# Editing a nanobody against a cyanobacterial iron-sulfur subunit

The target is the ubiquinol-cytochrome c reductase iron-sulfur subunit from Cyanobacteriota.

Target sequence: MERRTFLGLTAASAASAALPACRSAEPPGPPAAGGTFQQVGTLSQLAQSGDRLNTQVGTAPITLLKNPDSGDLMAVSRICPHAGCTVEWREQTVLFACPCHNSLFSPTGGVVQGPANRALATYPVKVEGETILVQG

Starting nanobody: EVQLVESGGGLVQPGGSLTLSCAASGFTFIRYAMAWYRQAPGKKRELVAGISRDGSTYYDDSVKGRFTISRDNAKNSVYLQMNSLRAEDTAVYYCARLTNYRGDIIRLVWGQGTLVTVSS

Predicted starting complex, target first:
């Protein structure tokens, strides 16, 4: 009984029917390890910045963002998981871009283009009155 | 001249399907990641799906499991198969060439867009 490698015939034009292998978009990165909740901004500051505000928790650069449909807040690290460079928001492309090796991330930090292979990390967020607090 | 031309939009009932196509010309297509964006009236433009040069894909959570992005490098084309359409998918859909170099916004190219209306 021979276990030959499966000999595939060359299928001309099969490329047009090939769906990409499902490399699902990576989930948001794991939450940062818990420190204390710290004030990182206010709801008014976030709104004035178009629902996307660069700030920091301690020394860690983060972006606060608000989902315009749900109102949910999210705090996303701006540290690229590939080599540690600080990513930059590109408004026209609606993407974070890493200047070091050109990884691209979605508005919520998911990987769109490597070499990074993990999402930007996220931080727990809460609101007290007008104050936005992030645990870092 | 770099051009991206979207087609395939239209009026469809909830639960229906559409396939969007994007024909690219004027550049070396296989060297670029490509994406679909959408913009509904009164809302900010959002990234819907992306496909890298090697075929790796990204999907916004709102469309995962319903939409499929694909590319055909021989035809310089990108596709978006949209299934199980909902009213909230109503938008103008744009094909975009993503840059491989630094994400420089000056070098981003957008198509003219194709309207998808999901309405009972």
């Amino acid at each position: 009984m021979e276990r030959r490698t499966f000999l595939g015939l060359t299928a001309a034009s099969a490329a047009s029917a090939a769906l990409p292998a499902c490399r699902s978009a990576e989930p948001p990165g794991p939450p940062a390890a818990g420190g204390t909740f710290q004030q990182v901004g206010t709801l008014s500051q976030l709104a004035q910045s178009g629902d996307r505000l660069n700030t920091q928790v301690g020394t860690a650069p983060i972006t606060l963002l608000k989902n315009p449909d749900s109102g949910d807040l999210m705090a996303v690290s701006r540290i690229c998981p590939h080599a540690g460079c600080t990513v930059e928001w590109r408004e026209q492309t609606v993407l974070f871009a890493c200047p070091c090796h050109n990884s691209l991330f979605s508005p919520t930090g998911g990987v769109v283009q490597g070499p990074a292979n993990r999402a930007l990390a996220t931080y727990p967020v809460k609101v007290e009155g007008e104050t936005i607090l992030v645990q870092g | 001249e770099v051009q991206l031309v979207e087609s395939g939009g239209g009026l469809v009932q909830p639960g229906g399907s559409l396939t969007l196509s994007c024909a690219a010309s004027g550049f070396t297509f296989i060297r670029y990641a490509m994406a679909w964006y959408r913009q509904a009236p009164g809302k900010k433009r959002e990234l819907v799906a992306g496909i890298s040069r090697d075929g790796s894909t990204y999907y916004d959570d709102s469309v995962k499991g319903r939409f499929t992005i694909s590319r055909d490098n021989a035809k310089n084309s990108v596709y978006l198969q949209m299934n199980s359409l909902r009213a909230e998918d109503t938008a103008v859909y744009y094909c975009a060439r993503l840059t491989n170099y630094r994400g420089d916004i000056i070098r981003l190219v957008w198509g003219q867009g194709t309207l998808v209306t999901v309405s009972s």

Nothing here was measured: all structures and binding effects are computed predictions.

## S56E+L108Y

The binder, numbered sequentially, receives S56E in CDR2 and L108Y in CDR3. The starting design, our first parent, has no reliable placement on the target, so the old contacts are unknown. Is predicted binding lower or higher after S56E+L108Y?

Lower, and the parent stays. The variant cannot be placed either, so no contacts explain the drop.

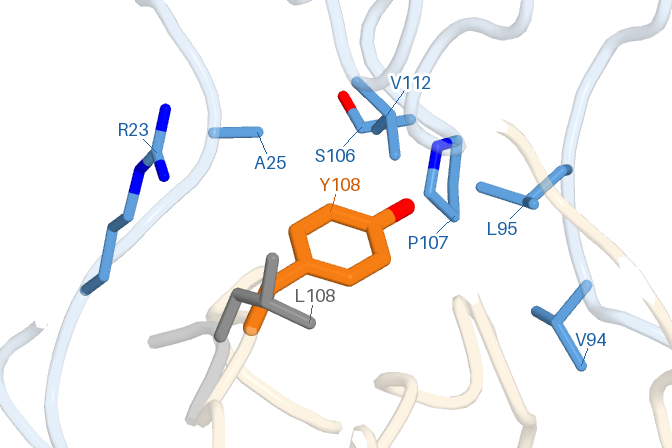
L108Y in an overlay near target V94, L95 and S106, with the old side chain gray, the new one orange and target residues blue. Dashes in these pictures mark polar contacts in a single prediction; only those that persist from model to model count as bonds in the text.

## A33L+R53K+D104G

One edit falls in each CDR, again with no known contacts beforehand. Is the A33L+R53K+D104G variant predicted to bind worse than the parent?

No, it is far better, and becomes the parent. The backbone of binder G104 hydrogen-bonds to target R90. Binder L33 grazes target L104, V112 and Q113, while K53 has no lasting partner. Glycine may let CDR3 bend into place, though no edit can be credited alone.

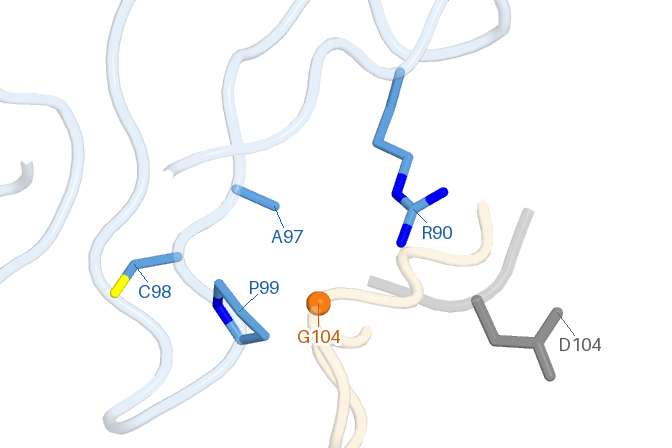
D104G in an overlay beside target R90, A97, C98 and P99.

## Y58N

In CDR2, Y58 hydrogen-bonds to target S106 and rests against S106 and V112. Would Y58N be considered an affinity-maturing change?

No, it erodes predicted affinity and is dropped. N58 still touches target V112 and bonds to its backbone, but loses S106. The new bond probably cannot replace a ring spanning both residues.

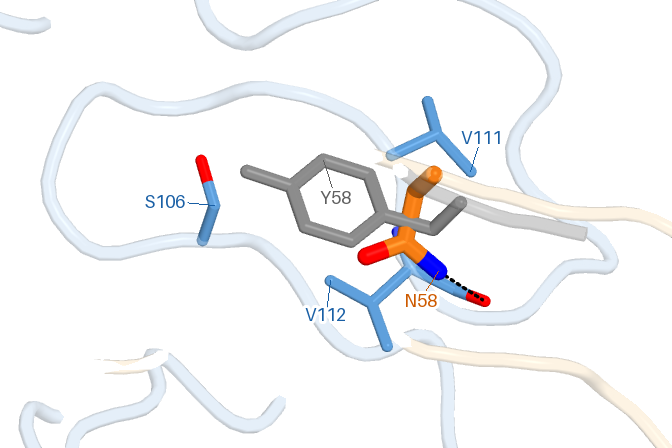
Y58N beside target S106, V111 and V112.

## L108I

L108, late in CDR3, lies against target T93. True or false: the L108I variant would outperform the parent in binding.

False, the two are predicted to tie, and leucine stays. Isoleucine makes the same contact, suggesting that either branching pattern fits.

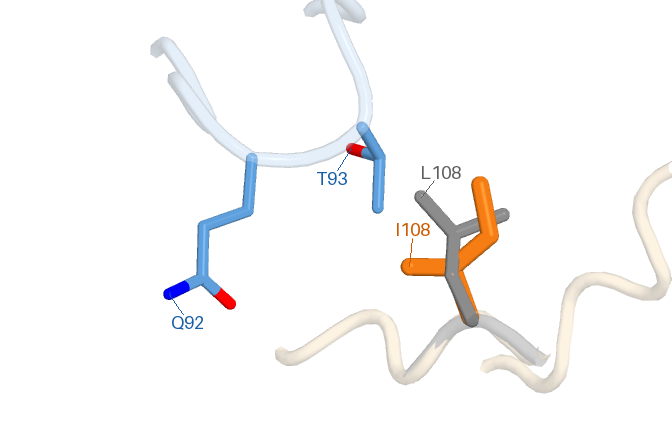
L108I beside target Q92 and T93.

## N100S

N100 in CDR3 bonds to the backbone of target N102 and touches target N102 and L104. Does the N100S variant enhance binding?

Yes, it enhances predicted binding and is carried forward. Serine keeps the backbone bond and the L104 contact, and adds a hydrogen bond to target Q113. Binder R102 gains a backbone bond to target N102, and binder K64 and L98 reach target A25 and T93, although Y58 loses its bond to target S106. The shorter side chain may let the loop sit more snugly.

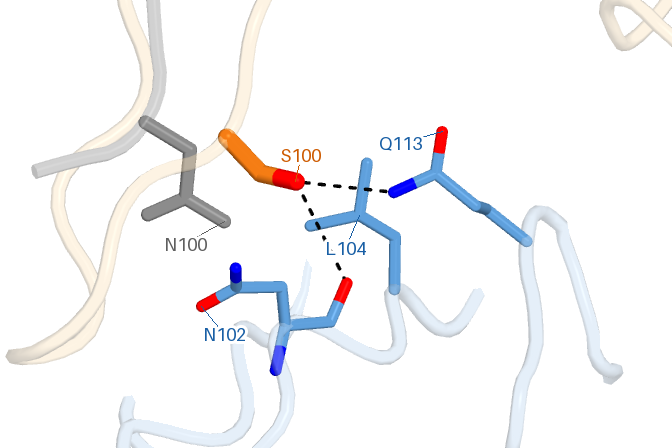
N100S beside target N102, L104 and Q113.

## L33H+R102Q+I106S

Binder L33 touches target Q113, and R102 bonds through its backbone to target N102. I106 in CDR3 nestles among target R90, T93, L95, A97 and L104. Is predicted binding lower or higher after L33H+R102Q+I106S?

Much lower, so the parent stands. The variant has no dependable placement. Shrinking the well-packed isoleucine to a polar serine is a plausible cause, but the other edits may contribute.

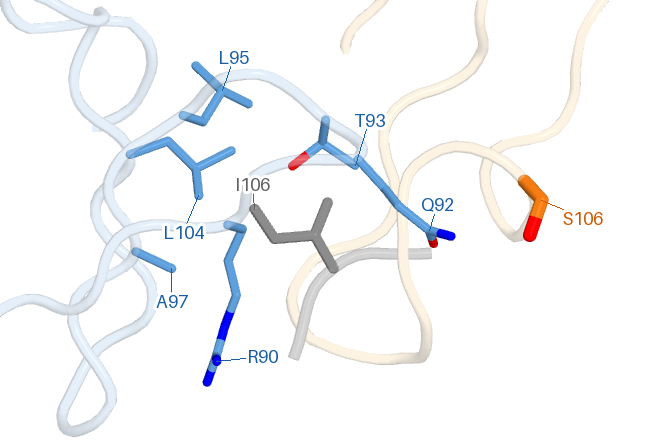
I106S in an overlay among target R90, T93, L95, A97 and L104.

## S100D

Binder S100 bonds to target Q113 and the N102 backbone, and leans on target L104. Is the S100D variant predicted to bind worse than the parent?

Yes, far worse, and serine stays. Aspartate retains only the Q113 bond. Binder K64, R102 and I106 also lose their contacts with target A25, N102 and R90, respectively. A carboxylate is costly to bury and cannot donate a hydrogen bond as serine can, which may unsettle the loop.

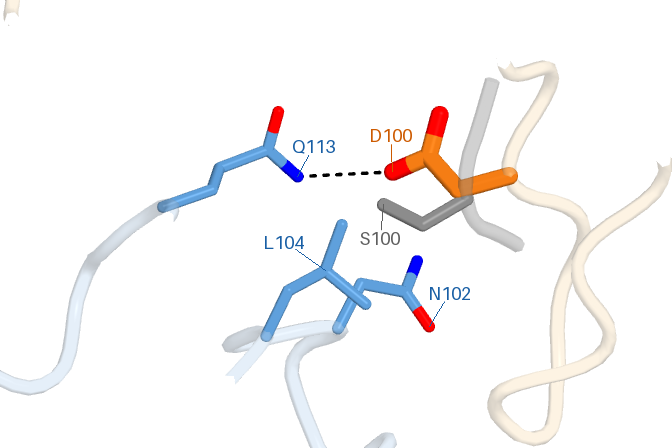
S100D beside target N102, L104 and Q113.

## L33Q+Y59Q+Y101Q

Binder L33 contacts target Q113, Y59 in CDR2 contacts target S24, and Y101 in CDR3 brushes target N102. Would turning all three into glutamine be considered affinity maturation?

No, predicted affinity erodes sharply, and the edits are discarded. No trustworthy complex emerges. Losing hydrophobic and aromatic surface in every CDR may be too much, but the effects cannot be separated.

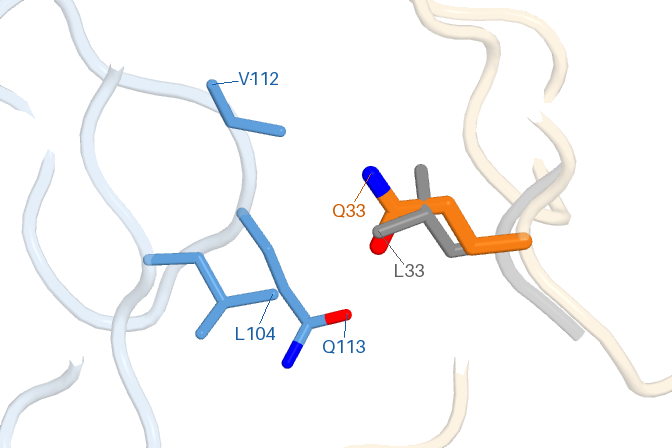
L33Q near target L104, V112 and Q113.

## L33T+Y58H

Binder L33 sits against target Q113, and Y58 covers target S106 and V112. True or false: the L33T+Y58H variant would outperform the parent in binding.

True, it is predicted to outperform it, and becomes the parent. T33 keeps the Q113 contact and adds a hydrogen bond there. H58 covers target S106 and V112, and now G110 too. Binder L47 moves from target L95 to S106, binder L98 trades target T93 for L104, and binder K64 leaves target A25. A hydroxyl plausibly suits the glutamine amide, while histidine preserves the ring that N58 lacked. Either edit, or both, could supply the gain.

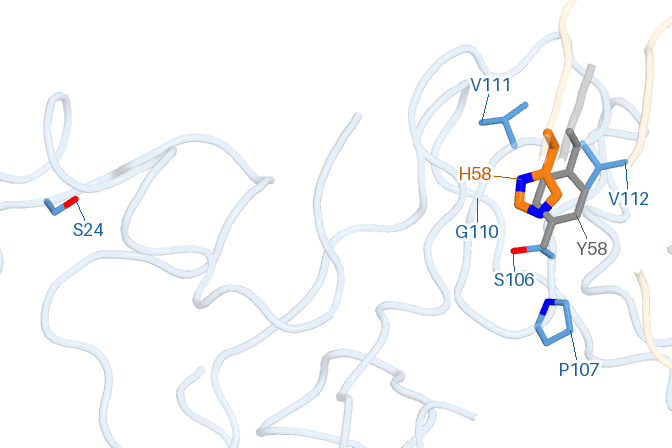
Y58H beside target S106, G110 and V112.

## G103V

G103 in CDR3 shares a backbone-to-backbone hydrogen bond with target P99. Does the G103V variant enhance binding?

No, it greatly reduces predicted binding, and glycine stays. Valine touches P99 without the bond, the binder shifts, and S100 loses its hold on target N102, L104 and Q113. A branched side chain probably disfavors the turn that glycine allows.

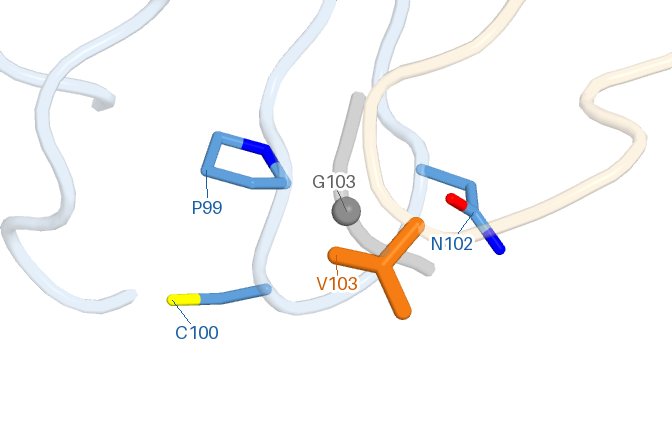
G103V in an overlay near target P99, C100 and N102.

## S52G+Y101W+G104K

S52 in CDR2 skims target V112, binder Y101 skims target N102, and the G104 backbone bonds to target R90. Is predicted binding lower or higher after S52G+Y101W+G104K?

Far lower, and nothing is kept. With no credible placement, there are no new contacts to read. Lysine could restrict the turn and repel target R90, though the other edits remain suspects.

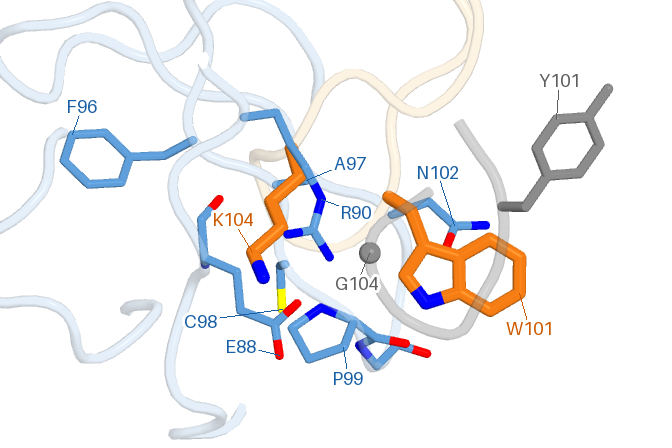
Y101W+G104K in an overlay near target E88, R90, P99 and N102.

## S52Y+G104M

Binder S52, lightly touching target V112, and G104, bonded to target R90, now receive larger uncharged residues. Is the S52Y+G104M variant predicted to bind worse than the parent?

Yes, far worse, leaving the parent unchanged. Again the binder finds no reliable position. This fits a need for glycine at 104, but tyrosine might also crowd the interface.

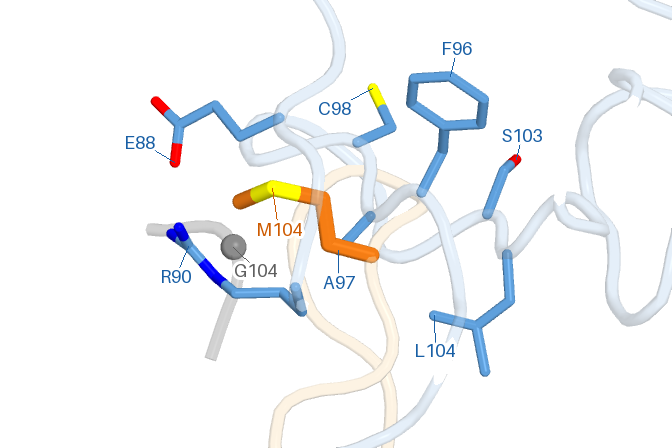
G104M in an overlay near target R90, F96, A97 and C98.

## S100N

Binder S100 touches target N102 and L104, bonding to the N102 backbone and to Q113. Would restoring the original asparagine be considered an affinity-maturing change?

No, it erodes computed affinity, so serine remains. Asparagine bonds to the backbones of target C98, N102 and S103 and keeps the packing, but gives up Q113. Extra hydrogen bonds need not help, and a compact link between N102 and Q113 seems to matter more.

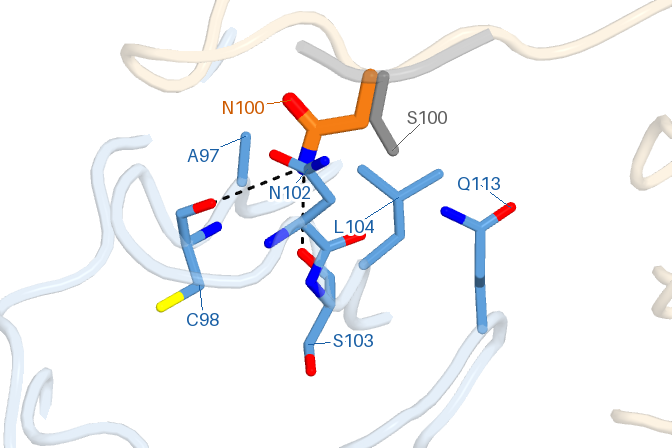
S100N beside target C98, N102, S103 and Q113.

## S100T+G103T+G104I

In CDR3, S100 links target N102 and Q113, G103 bonds to target P99, and G104 to target R90. True or false: the S100T+G103T+G104I variant would outperform the parent in binding.

False, it is expected to underperform badly and is set aside. T100 and T103 make only backbone bonds to target N102, and I104 has no stable contact. Binder R102 loses its bond to target N102, and I106 leaves target L95. Together, these beta-branched residues probably reshape the loop.

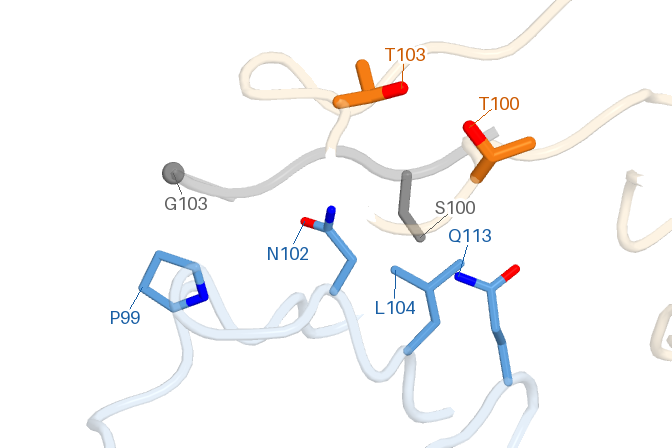
S100T+G103T beside target P99, N102, L104 and Q113.

## S52G+S100R

Binder S52 just reaches target V112, while S100 is tucked among target N102, L104 and Q113. Does the S52G+S100R variant enhance binding?

No, modelled binding falls steeply, and the parent stays. No convincing complex forms. Arginine is probably too large for serine's space, although S52G is never tested alone.

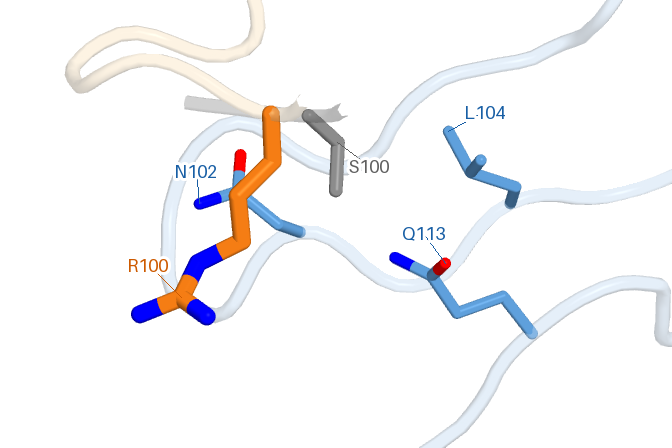
S100R near target N102, L104 and Q113.

## S100Q

Glutamine now replaces binder S100, which bridges target N102 and Q113 and touches L104. Is predicted binding lower or higher after S100Q?

Lower, and serine is retained. Q100 bonds to target N102 and the C98 backbone and keeps the packing, but misses Q113. Binder H58 gains a bond to target S106, G103 switches its bond from target P99 to R90, and R102 loses its bond to target N102. The longer side chain appears to nudge the loop out of register.

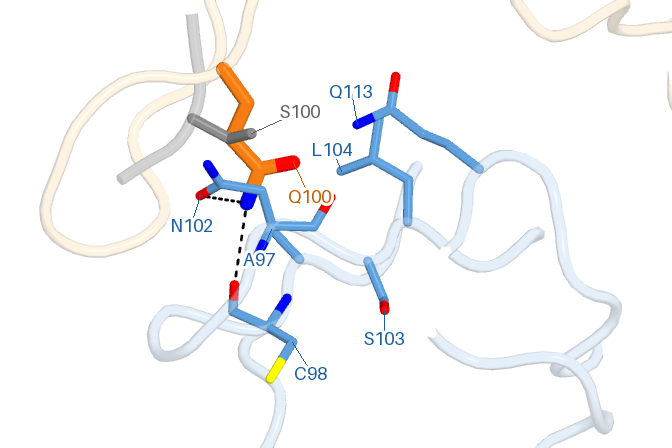
S100Q beside target C98, N102, L104 and Q113.

## A33T+R53K+Y58H+N100S+D104G

The best design carries these edits and is predicted to bind far better than the start, with a confidently modelled interface.

Final nanobody: EVQLVESGGGLVQPGGSLTLSCAASGFTFIRYTMAWYRQAPGKKRELVAGISKDGSTHYDDSVKGRFTISRDNAKNSVYLQMNSLRAEDTAVYYCARLTSYRGGIIRLVWGQGTLVTVSS

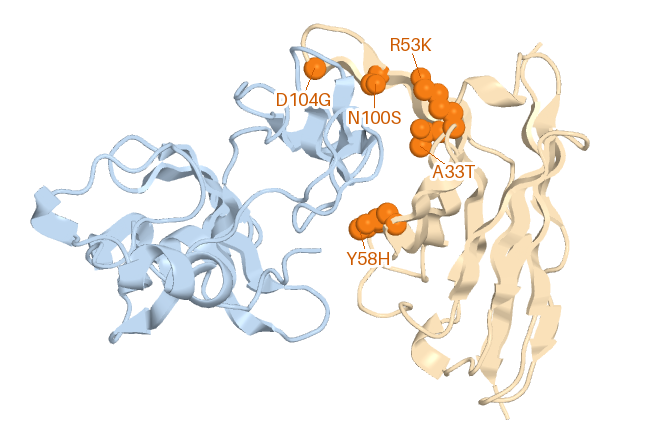
The final complex, with the target pale blue, the binder pale orange and side chains that differ from the start as orange spheres.

The predictions favor a binder whose CDR3 lies close along the target. At binder position 100, that means a small, neutral serine reaching both target N102 and Q113. Glycines at 103 and 104 offer backbone bonds to target P99 and R90, though only 103 is tested alone. Hydrophobic binder L98 and I106 cover target L95 and L104, and either leucine or isoleucine at 108 serves against target T93.

Outside CDR3, the favored pairing is threonine at 33, facing target Q113, with a histidine ring at 58 over target S106 and V112. The unedited framework also contributes: Y37 bonds to the backbone of target T93, and K44 forms a salt bridge with target E91. Binder D60 and D61 lie near target D69, a possible repulsion left untested.

The predictions argue against charged or longer residues at binder position 100, bulky replacements for the two glycines, and giving up the ring at 58. More tentatively, they discourage a small polar residue at 106.